Designing a nanobody against a Mycoplasma helix-hairpin-helix domain

The surface this nanobody covers runs from a patch of phenylalanine-rich strands, across a short helix and an acidic loop, to a second helix near the end of the chain. It belongs to a DNA polymerase helix-hairpin-helix motif domain-containing protein from Mycoplasma sp. All structures and outcomes here are computed predictions, and none has been verified by experiment.

The target sequence: MSRGFKFRNIDIYRSLEKTFILHEDNESLIIPLMAIDGLGEQVAKNIVVEREKGSFISEKDFIDRTKINKTQLGKLKALDILNFN

The starting nanobody: QVQLQESGGGLVQPGGSLRLSCAASGLTSSIKIMGWFRQAPGKEREFVAMIILRNGVADYADSVKGRFTISRDNGKNTVYLQMDSLKPEDTAVYYCAALTLRFGRRSVSLHRSSWGQGTQVTVSS

Computed backbone of the complex, before any changes:
């Protein structure tokens, strides 16, 4: 008997603000952005909306488009989930 | 190091209701998310509901939306699953799960899941 249903790391390009996503493997869930303590609903929504307009190309671009504050940005950096093209 | 105790399972007629409880004990300070999965005989385990303990944000499988409600005790590591309008398809062993997440300078790769022993829910006439 497997209890191996898995949780995948928060992903800036895949995670939704509040909702778990069933991964393509049908055996894992991607953790939502709002599981990050201190990340507010509006910033989480901005991330989701803005990533659909195109990848984040720099830290400044990310800040400008998401309106994330310095404390929140630090949390994302500590999680090593920010990717800039 | 986290023990989960489910309760509230049983036999109920179609259209009936049950309320499941899950209490976490042990090293509970790192638990961030709790929820429910279920497994029917001969079927794969499936997600039912999850709740983020700090903020109460909840999510549900499509098959139970509008019929099931997950809730939490304020400030405690106990969650409930209110199951209304039960159907024979809801017959399964229901498992509580707890997810510990560690945020900081490292990724969530340090997260863990803990599972209870399960409680049987049977919906039949």
């Amino acid at each position: 008997m497997s209890r191996g249903f898995k949780f995948r790391n928060i992903d800036i390009y895949r995670s939704l603000e509040k909702t778990f996503i069933l991964h393509e493997d049908n055996e894992s869930l991607i953790i939502p952005l709002m599981a990050i303590d201190g990340l507010g609903e509006q910033v989480a929504k901005n991330i989701v909306v803005e990533r659909e307009k195109g990848s984040f190309i720099s830290e400044k671009d990310f800040i400008d488009r998401t309106k994330i504050n310095k404390t929140q940005l630090g949390k994302l950096k500590a999680l090593d989930i920010l990717n800039f093209n | 190091q986290v023990q989960l105790q489910e309760s509230g399972g049983g036999l109920v007629q179609p259209g009936g209701s049950l309320r499941l409880s899950c209490a976490a004990s042990g090293l509970t300070s790192s638990i961030k998310i709790m929820g429910w999965f279920r497994q029917a005989p001969g079927k794969e385990r499936e997600f039912v509901a999850m709740i983020i303990l700090r903020n109460g944000v909840a999510d549900y499988a499509d098959s139970v939306k509008g019929r099931f409600t997950i809730s939490r005790d304020n400030g405690k590591n106990t969650v409930y699953l209110q199951m209304d309008s039960l159907k024979p398809e809801d017959t399964a062993v229901y498992y509580c799960a707890a997810l510990t997440l560690r945020f900081g300078r490292r990724s969530v790769s340090l997260h863990r899941s803990s599972w209870g022993q399960g409680t049987q829910v049977t919906v039949s006439s």

Numbering is sequential along each chain, with no antibody scheme. Edits always refer to the nanobody, and each round is built on and compared with the best design so far.

Would p.Ile33Ser + p.Asp59Phe disrupt binding to the target? In CDR1, Ile33 rests on target Phe20, while Asp59 in CDR2 touches target Thr19 and hydrogen-bonds to the Phe20 backbone. Yes, predicted binding is badly disrupted, and the edits are dropped. No reliable pose emerges. Losing a greasy contact, a hydrogen bond or both could be responsible.

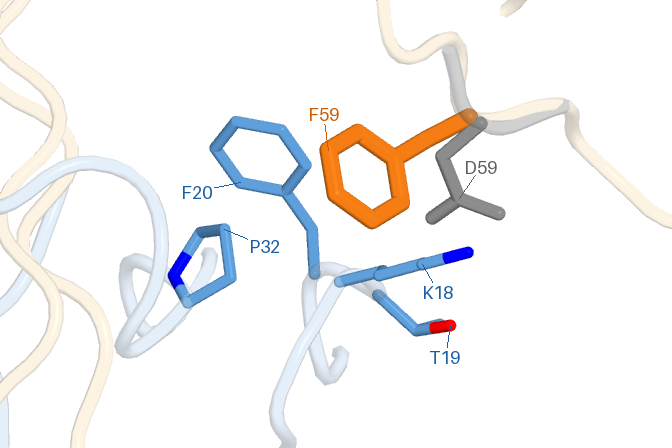
p.Asp59Phe on the earlier design's pose beside target Lys18, Thr19 and Phe20, with the old side chain gray, the new one orange and target residues blue. Dashes in these pictures mark polar contacts in a single prediction; only those that persist from model to model count as bonds in the text.

Does p.Ile33Gly + p.Phe103His + p.Ser107Arg reduce the binder's hold? Ile33 meets target Phe20, and in CDR3, Phe103 lies against target Leu79 while Ser107 grazes target Ala78. Yes, the modelled hold is greatly reduced, so these edits are left behind. The complex cannot be placed with confidence. Both rounds strip Ile33 of its hydrophobic bulk, which makes that change a suspect, though neither isolates it.

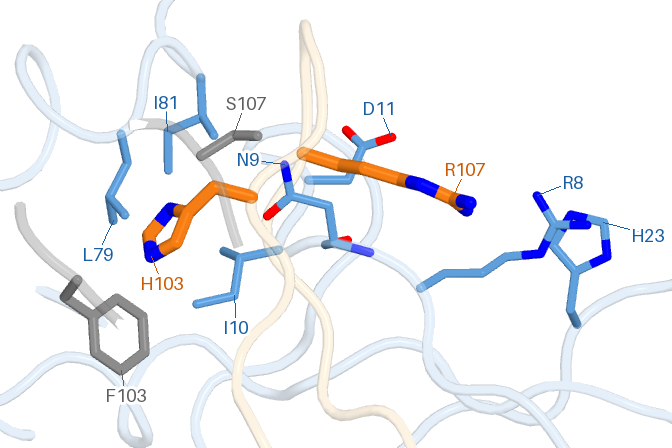
p.Phe103His + p.Ser107Arg on the earlier design's pose, near target Arg8, Asn9, Ile10 and Leu79.

Suppose the budget covers only variants that improve binding. Does p.His111Pro qualify? His111, in CDR3, leans on target Phe7 and hydrogen-bonds to its backbone. It qualifies: predicted binding goes up, and the edit is kept. Proline gives up the hydrogen bond but touches target Phe7, Arg8, Asn9 and Ile31. Its compact ring probably fits this patch better and may also stiffen the loop.

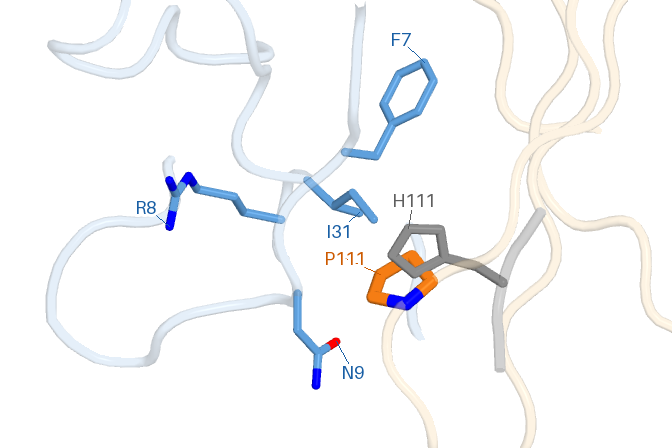
p.His111Pro with target Phe7, Arg8, Asn9 and Ile31.

Would p.Arg106Ile disrupt binding? This CDR3 arginine only brushes target Ala78. Yes, computed binding is severely disrupted, and arginine stays. There is no trustworthy pose, and so faint a contact does not explain the loss.

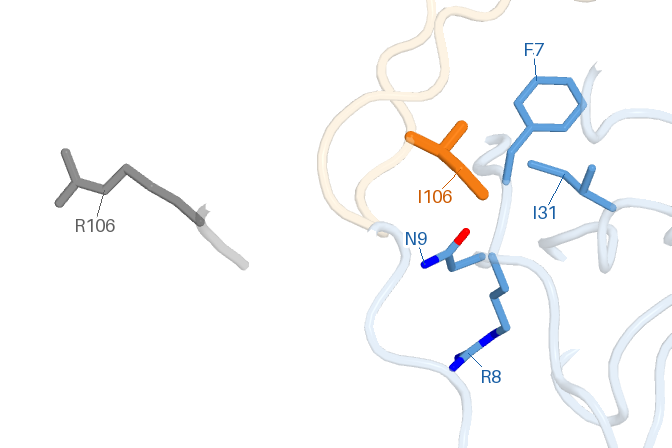
p.Arg106Ile on the earlier design's pose, near target Phe7, Arg8, Asn9 and Ile31.

Does p.Arg54His + p.Leu99Val + p.Arg112Glu loosen the hold? Arg54 in CDR2 sits against target Asp37. In CDR3, Leu99 touches target Phe7 and Ile31, and Arg112 has no lasting partner. No, the predicted hold becomes firmer, and all three carry forward. His54 still meets Asp37, Val99 keeps only Phe7, and Glu112 remains free, while the binder's Ile33 now reaches target Ile31. Smaller side chains may let the surfaces settle together, but the credit cannot be divided.

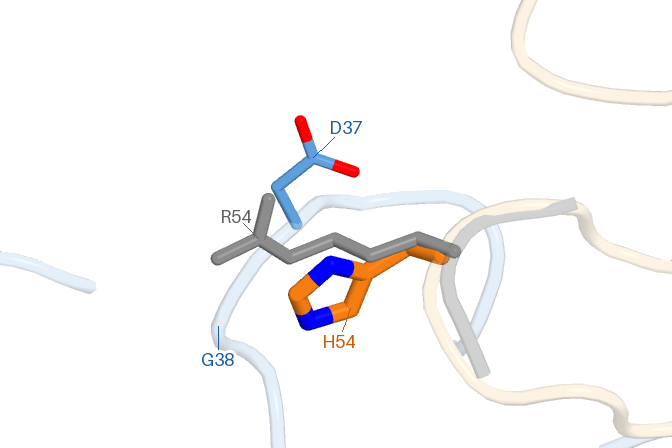
p.Arg54His with target Asp37 and Gly38.

Does p.Ile33Val + p.Val99Tyr + p.Phe103Trp earn a place in the budget? Ile33 contacts target Phe20, Ile31 and Ala35, Val99 contacts target Phe7, and Phe103 covers target Ala78 and Leu79. It doesn't: predicted binding falls steeply. No dependable pose is found. Two larger rings may crowd the interface, or the shorter valine may leave a gap.

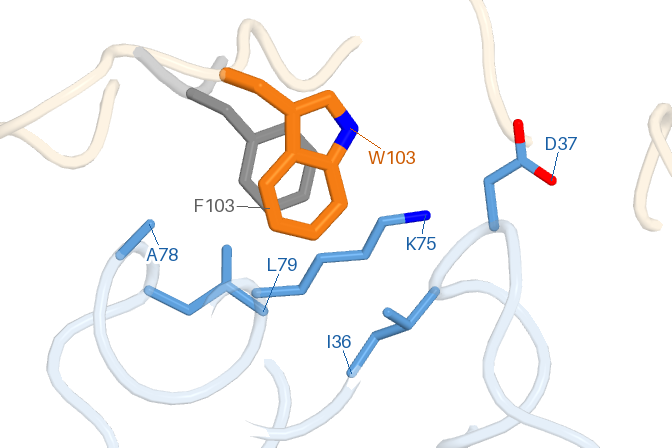
p.Phe103Trp with target Asp37, Lys75, Ala78 and Leu79.

Would p.Lys32Ile + p.Val99Leu + p.Leu101Ile disrupt binding? Lys32 in CDR1 skims target Ala35, Val99 rests on target Phe7, and Leu101 in CDR3 lightly touches target Asn9, Ile10, Ile31, Ala35 and Leu79. Yes, modelled binding is weaker, and the set is discarded. Ile32 meets Ala35, Leu99 regains Ile31, and Ile101 settles on Leu79. These contacts do not explain the decline, though removing a positive charge near target Asp37 may contribute.

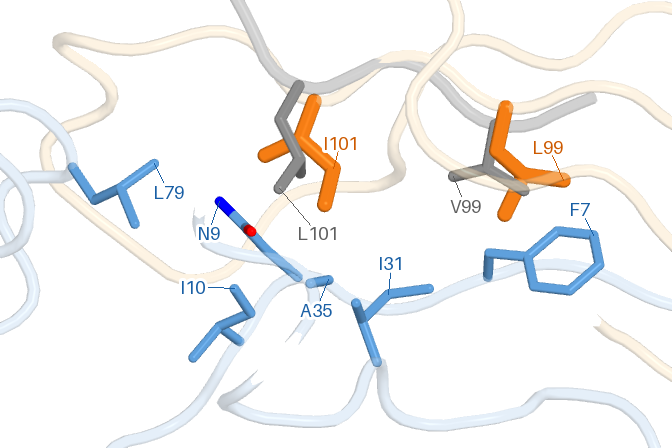
p.Leu101Ile + p.Val99Leu with target Phe7, Ile31, Ala35 and Leu79.

Does p.Ile52Thr + p.Val57Tyr + p.Pro111Glu reduce the hold? In CDR2, Ile52 lies on target Met34 and Ala35, and Val57 on target Lys18. Pro111 occupies the patch around target Phe7. Yes, the expected hold is far weaker, and none is kept. The pose becomes uncertain. Putting polar or charged groups at two hydrophobic contacts is a plausible cause, as is the bulk of tyrosine.

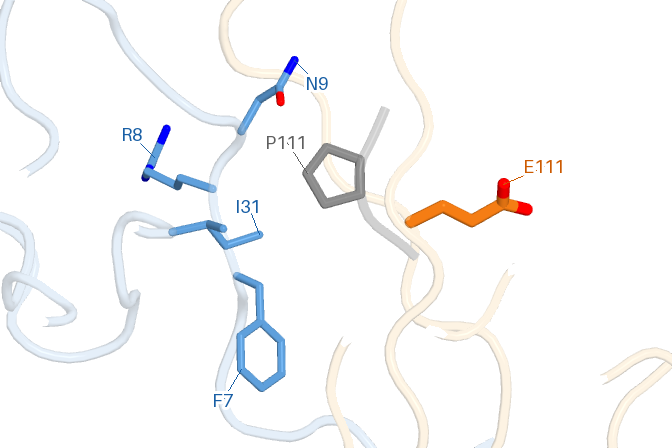
p.Pro111Glu with target Phe7, Arg8, Asn9 and Ile31.

Is p.Phe103Tyr + p.Leu110Gly worth paying for? Phe103 covers target Ala78 and Leu79, while Leu110 in CDR3 makes no consistent contact. It is: predicted binding rises, and both edits stay. Tyr103 keeps the same partners, Gly110 remains unengaged, and the binder's Ser107 now touches target Leu79. Tyrosine preserves the ring and adds a hydroxyl that could suit the polar surroundings, but glycine may equally help the loop bend.

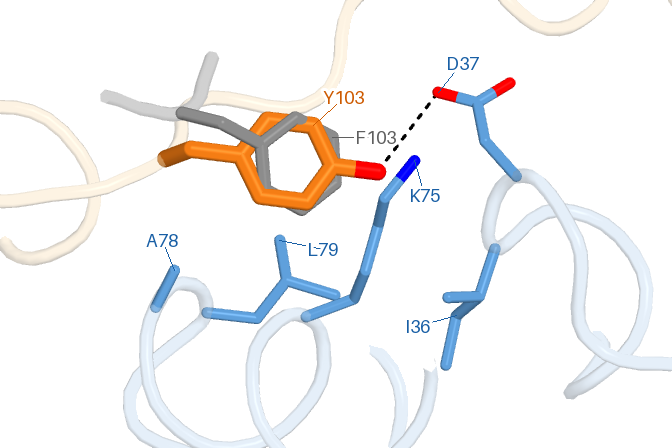
p.Phe103Tyr with target Asp37, Lys75, Ala78 and Leu79.

Would p.Val57Ile + p.Val99Phe + p.Ser113His disrupt binding? Val57 touches target Lys18, while Val99 and Ser113, both in CDR3, touch target Phe7. Yes, computed binding drops sharply, and the edits are set aside. Each larger residue gains a target neighbor: Met34 for Ile57, Ile31 for Phe99 and Lys6 for His113. However, the binder's Lys32 loses its salt bridge to target Asp37, and its Ile33 leaves target Ala35. The added bulk may push CDR1 away.

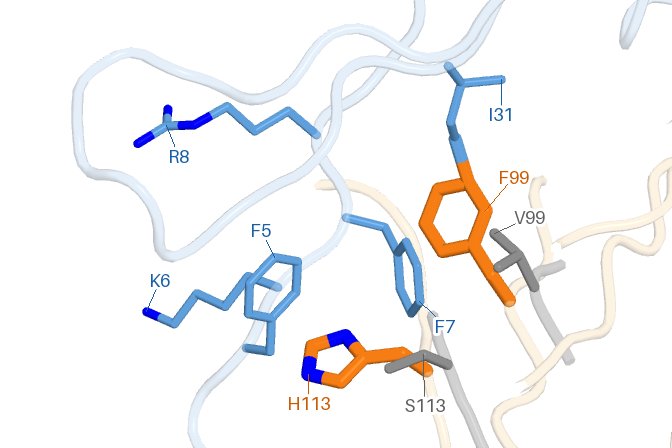
p.Val99Phe + p.Ser113His with target Lys6, Phe7 and Ile31.

Does p.Met50Ser + p.Asn55Leu + p.Arg102Met weaken the hold? In CDR2, Met50 presses on target Phe7 and Phe20, and Asn55 hydrogen-bonds to the backbone of target Met34. Arg102 in CDR3 grazes target Ala78 and Leu79. No, the modelled hold tightens, and all three are adopted. Ser50 just brushes target Lys18 and Phe20, Leu55 lies against Met34, and Met102 skims Leu79. The binder's framework Phe47 now reaches Phe20, and contacts around target Ala35 rearrange. Shrinking position 50 may allow this reseating, though the edit is never tested alone.

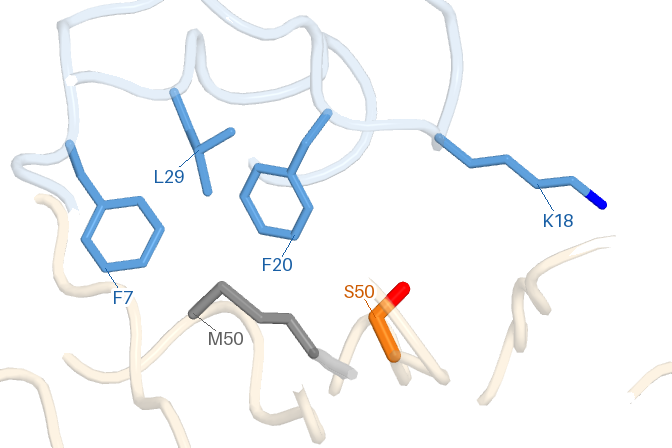
p.Met50Ser with target Phe7, Lys18, Phe20 and Leu29.

Does p.Leu55Asn + p.Val108Pro qualify as an improvement? Leu55 rests on target Met34, and Val108 in CDR3 touches target Phe7, Asn9 and Ile31. It doesn't: predicted binding is about flat, so the best design so far stands. Asn55 only grazes target Met34 and Leu39, and Pro108 makes no stable contact. Neither old side chain seems essential, unless the two edits offset each other.

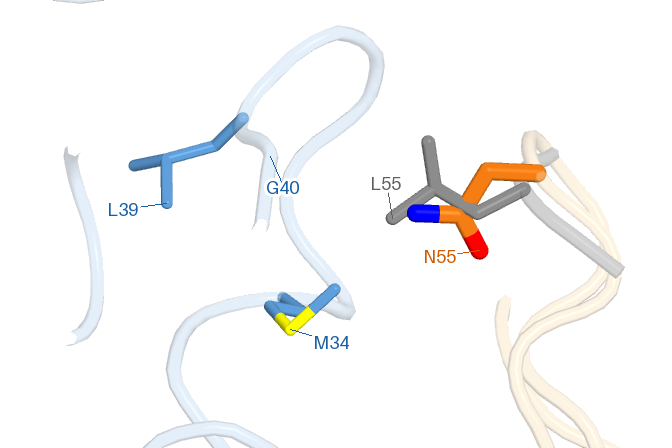
p.Leu55Asn with target Met34, Leu39 and Gly40.

Would p.His54Trp + p.Val99Tyr disrupt binding? His54 now nestles against target Ile36, Asp37 and Gly38, hydrogen-bonding to the backbone of Met34, Ile36 and Gly38. Val99 contacts target Phe7, Phe20 and Ile31. Yes, predicted binding suffers heavily, and the pair is rejected. No convincing pose remains. Either large ring could overfill its site.

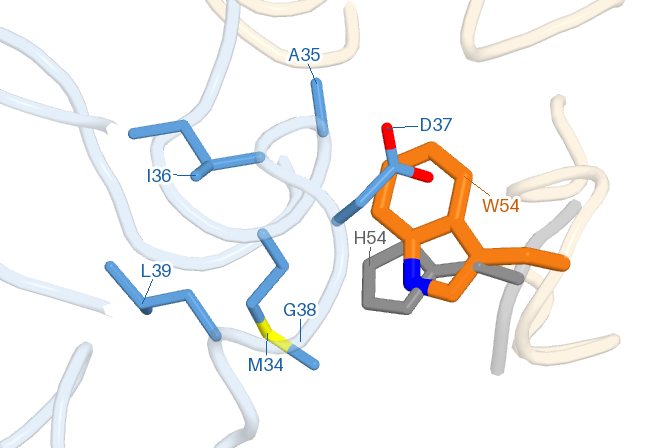
p.His54Trp on the earlier design's pose, beside target Met34, Ile36, Asp37 and Gly38.

Does p.His54Leu alone reduce the hold? It replaces the same histidine, bonded to the target backbone around Ile36. Yes, the computed hold is much reduced, and histidine stays. Leucine touches only target Asp37. It is similar in size but has no side-chain hydrogen-bonding groups, so this site probably needs polarity as well as fit.

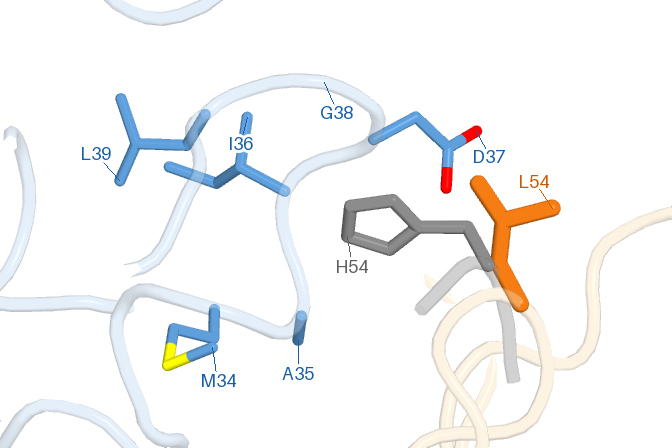
p.His54Leu with target Met34, Ile36, Asp37 and Gly38.

Would p.Leu55Ile + p.Tyr103Val make the budget? Leu55 touches target Met34. Tyr103 now hydrogen-bonds to the side chain and backbone of target Asp37 and lies against target Lys75, Ala78 and Leu79. It wouldn't: modelled binding goes down. Ile55 keeps Met34, but Val103 reaches only Ala78, and the binder's Lys32 no longer rests on target Ala35 and Asp37. The likelier cause is that valine cannot span the gap from helix to acidic loop.

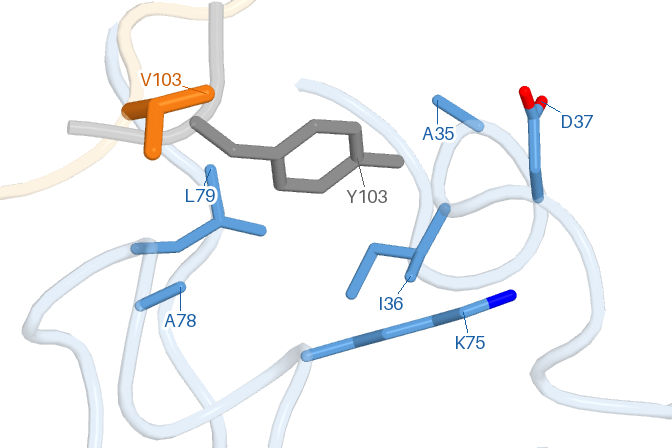
p.Tyr103Val with target Asp37, Lys75, Ala78 and Leu79.

Would p.Leu55Tyr + p.Val57Thr + p.Tyr103His disrupt binding? Leu55 and Val57 both touch target Met34, while Tyr103 links target Asp37 to the helix bearing Leu79. Yes, predicted binding is far weaker, and the edits are dropped. Tyr55 gains hydrogen bonds to the backbone of target Gly38, Leu39 and Gly40, Thr57 shifts to target Lys18, and His103 keeps only Leu79. The binder's His54 also loses its bonds to target Met34 and Ile36. The new bonds apparently fail to repay the losses at positions 54 and 103.

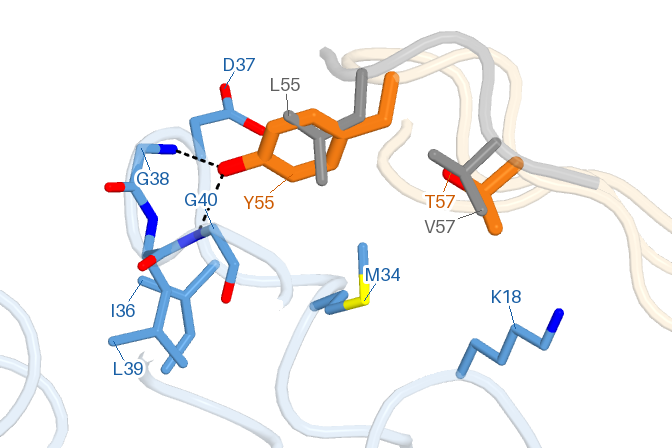
p.Leu55Tyr + p.Val57Thr with target Lys18, Met34, Gly38, Leu39 and Gly40.

The best design overall comes from round eleven and carries p.Met50Ser + p.Arg54His + p.Asn55Leu + p.Leu99Val + p.Arg102Met + p.Phe103Tyr + p.Leu110Gly + p.His111Pro + p.Arg112Glu. It is predicted to bind far better than the start, with a confidently modelled interface.

Its sequence: QVQLQESGGGLVQPGGSLRLSCAASGLTSSIKIMGWFRQAPGKEREFVASIILHLGVADYADSVKGRFTISRDNGKNTVYLQMDSLKPEDTAVYYCAAVTLMYGRRSVSGPESSWGQGTQVTVSS

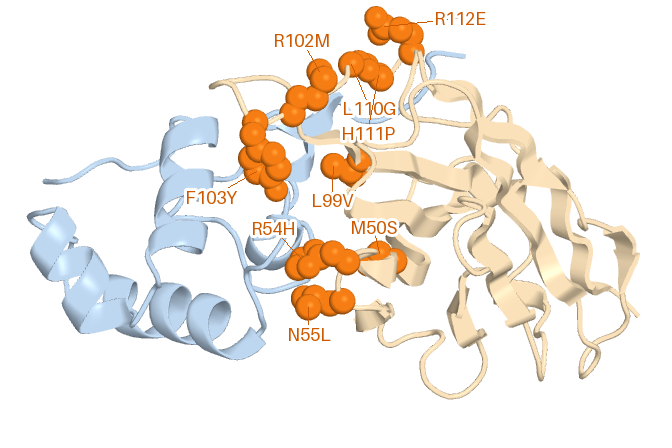
The final complex, with the target pale blue, the binder pale orange and side chains that differ from the start as orange spheres.

The predictions favor modest hydrophobic side chains over the target's Phe7, Phe20 and Ile31 patch, supplied by the binder's Ile33 and Val99, along with proline at 111. Framework residues Phe37, Phe47 and Trp115 extend that cover over target Phe5, Phe7, Phe20 and Leu29. Around target Asp37, they favor polar partners: Lys32 for a salt bridge, His54 for backbone hydrogen bonds, and Tyr103 to bond with Asp37 while its ring rests on target Ala78 and Leu79.

Binder positions 55 and 108 look more forgiving. The clearest things to avoid, each tested alone, are leucine at 54 and isoleucine at 106. Variants with an aromatic ring at 99, a smaller residue at 33, or histidine, valine or tryptophan at 103 are also all predicted to bind worse, although those edits always come with others.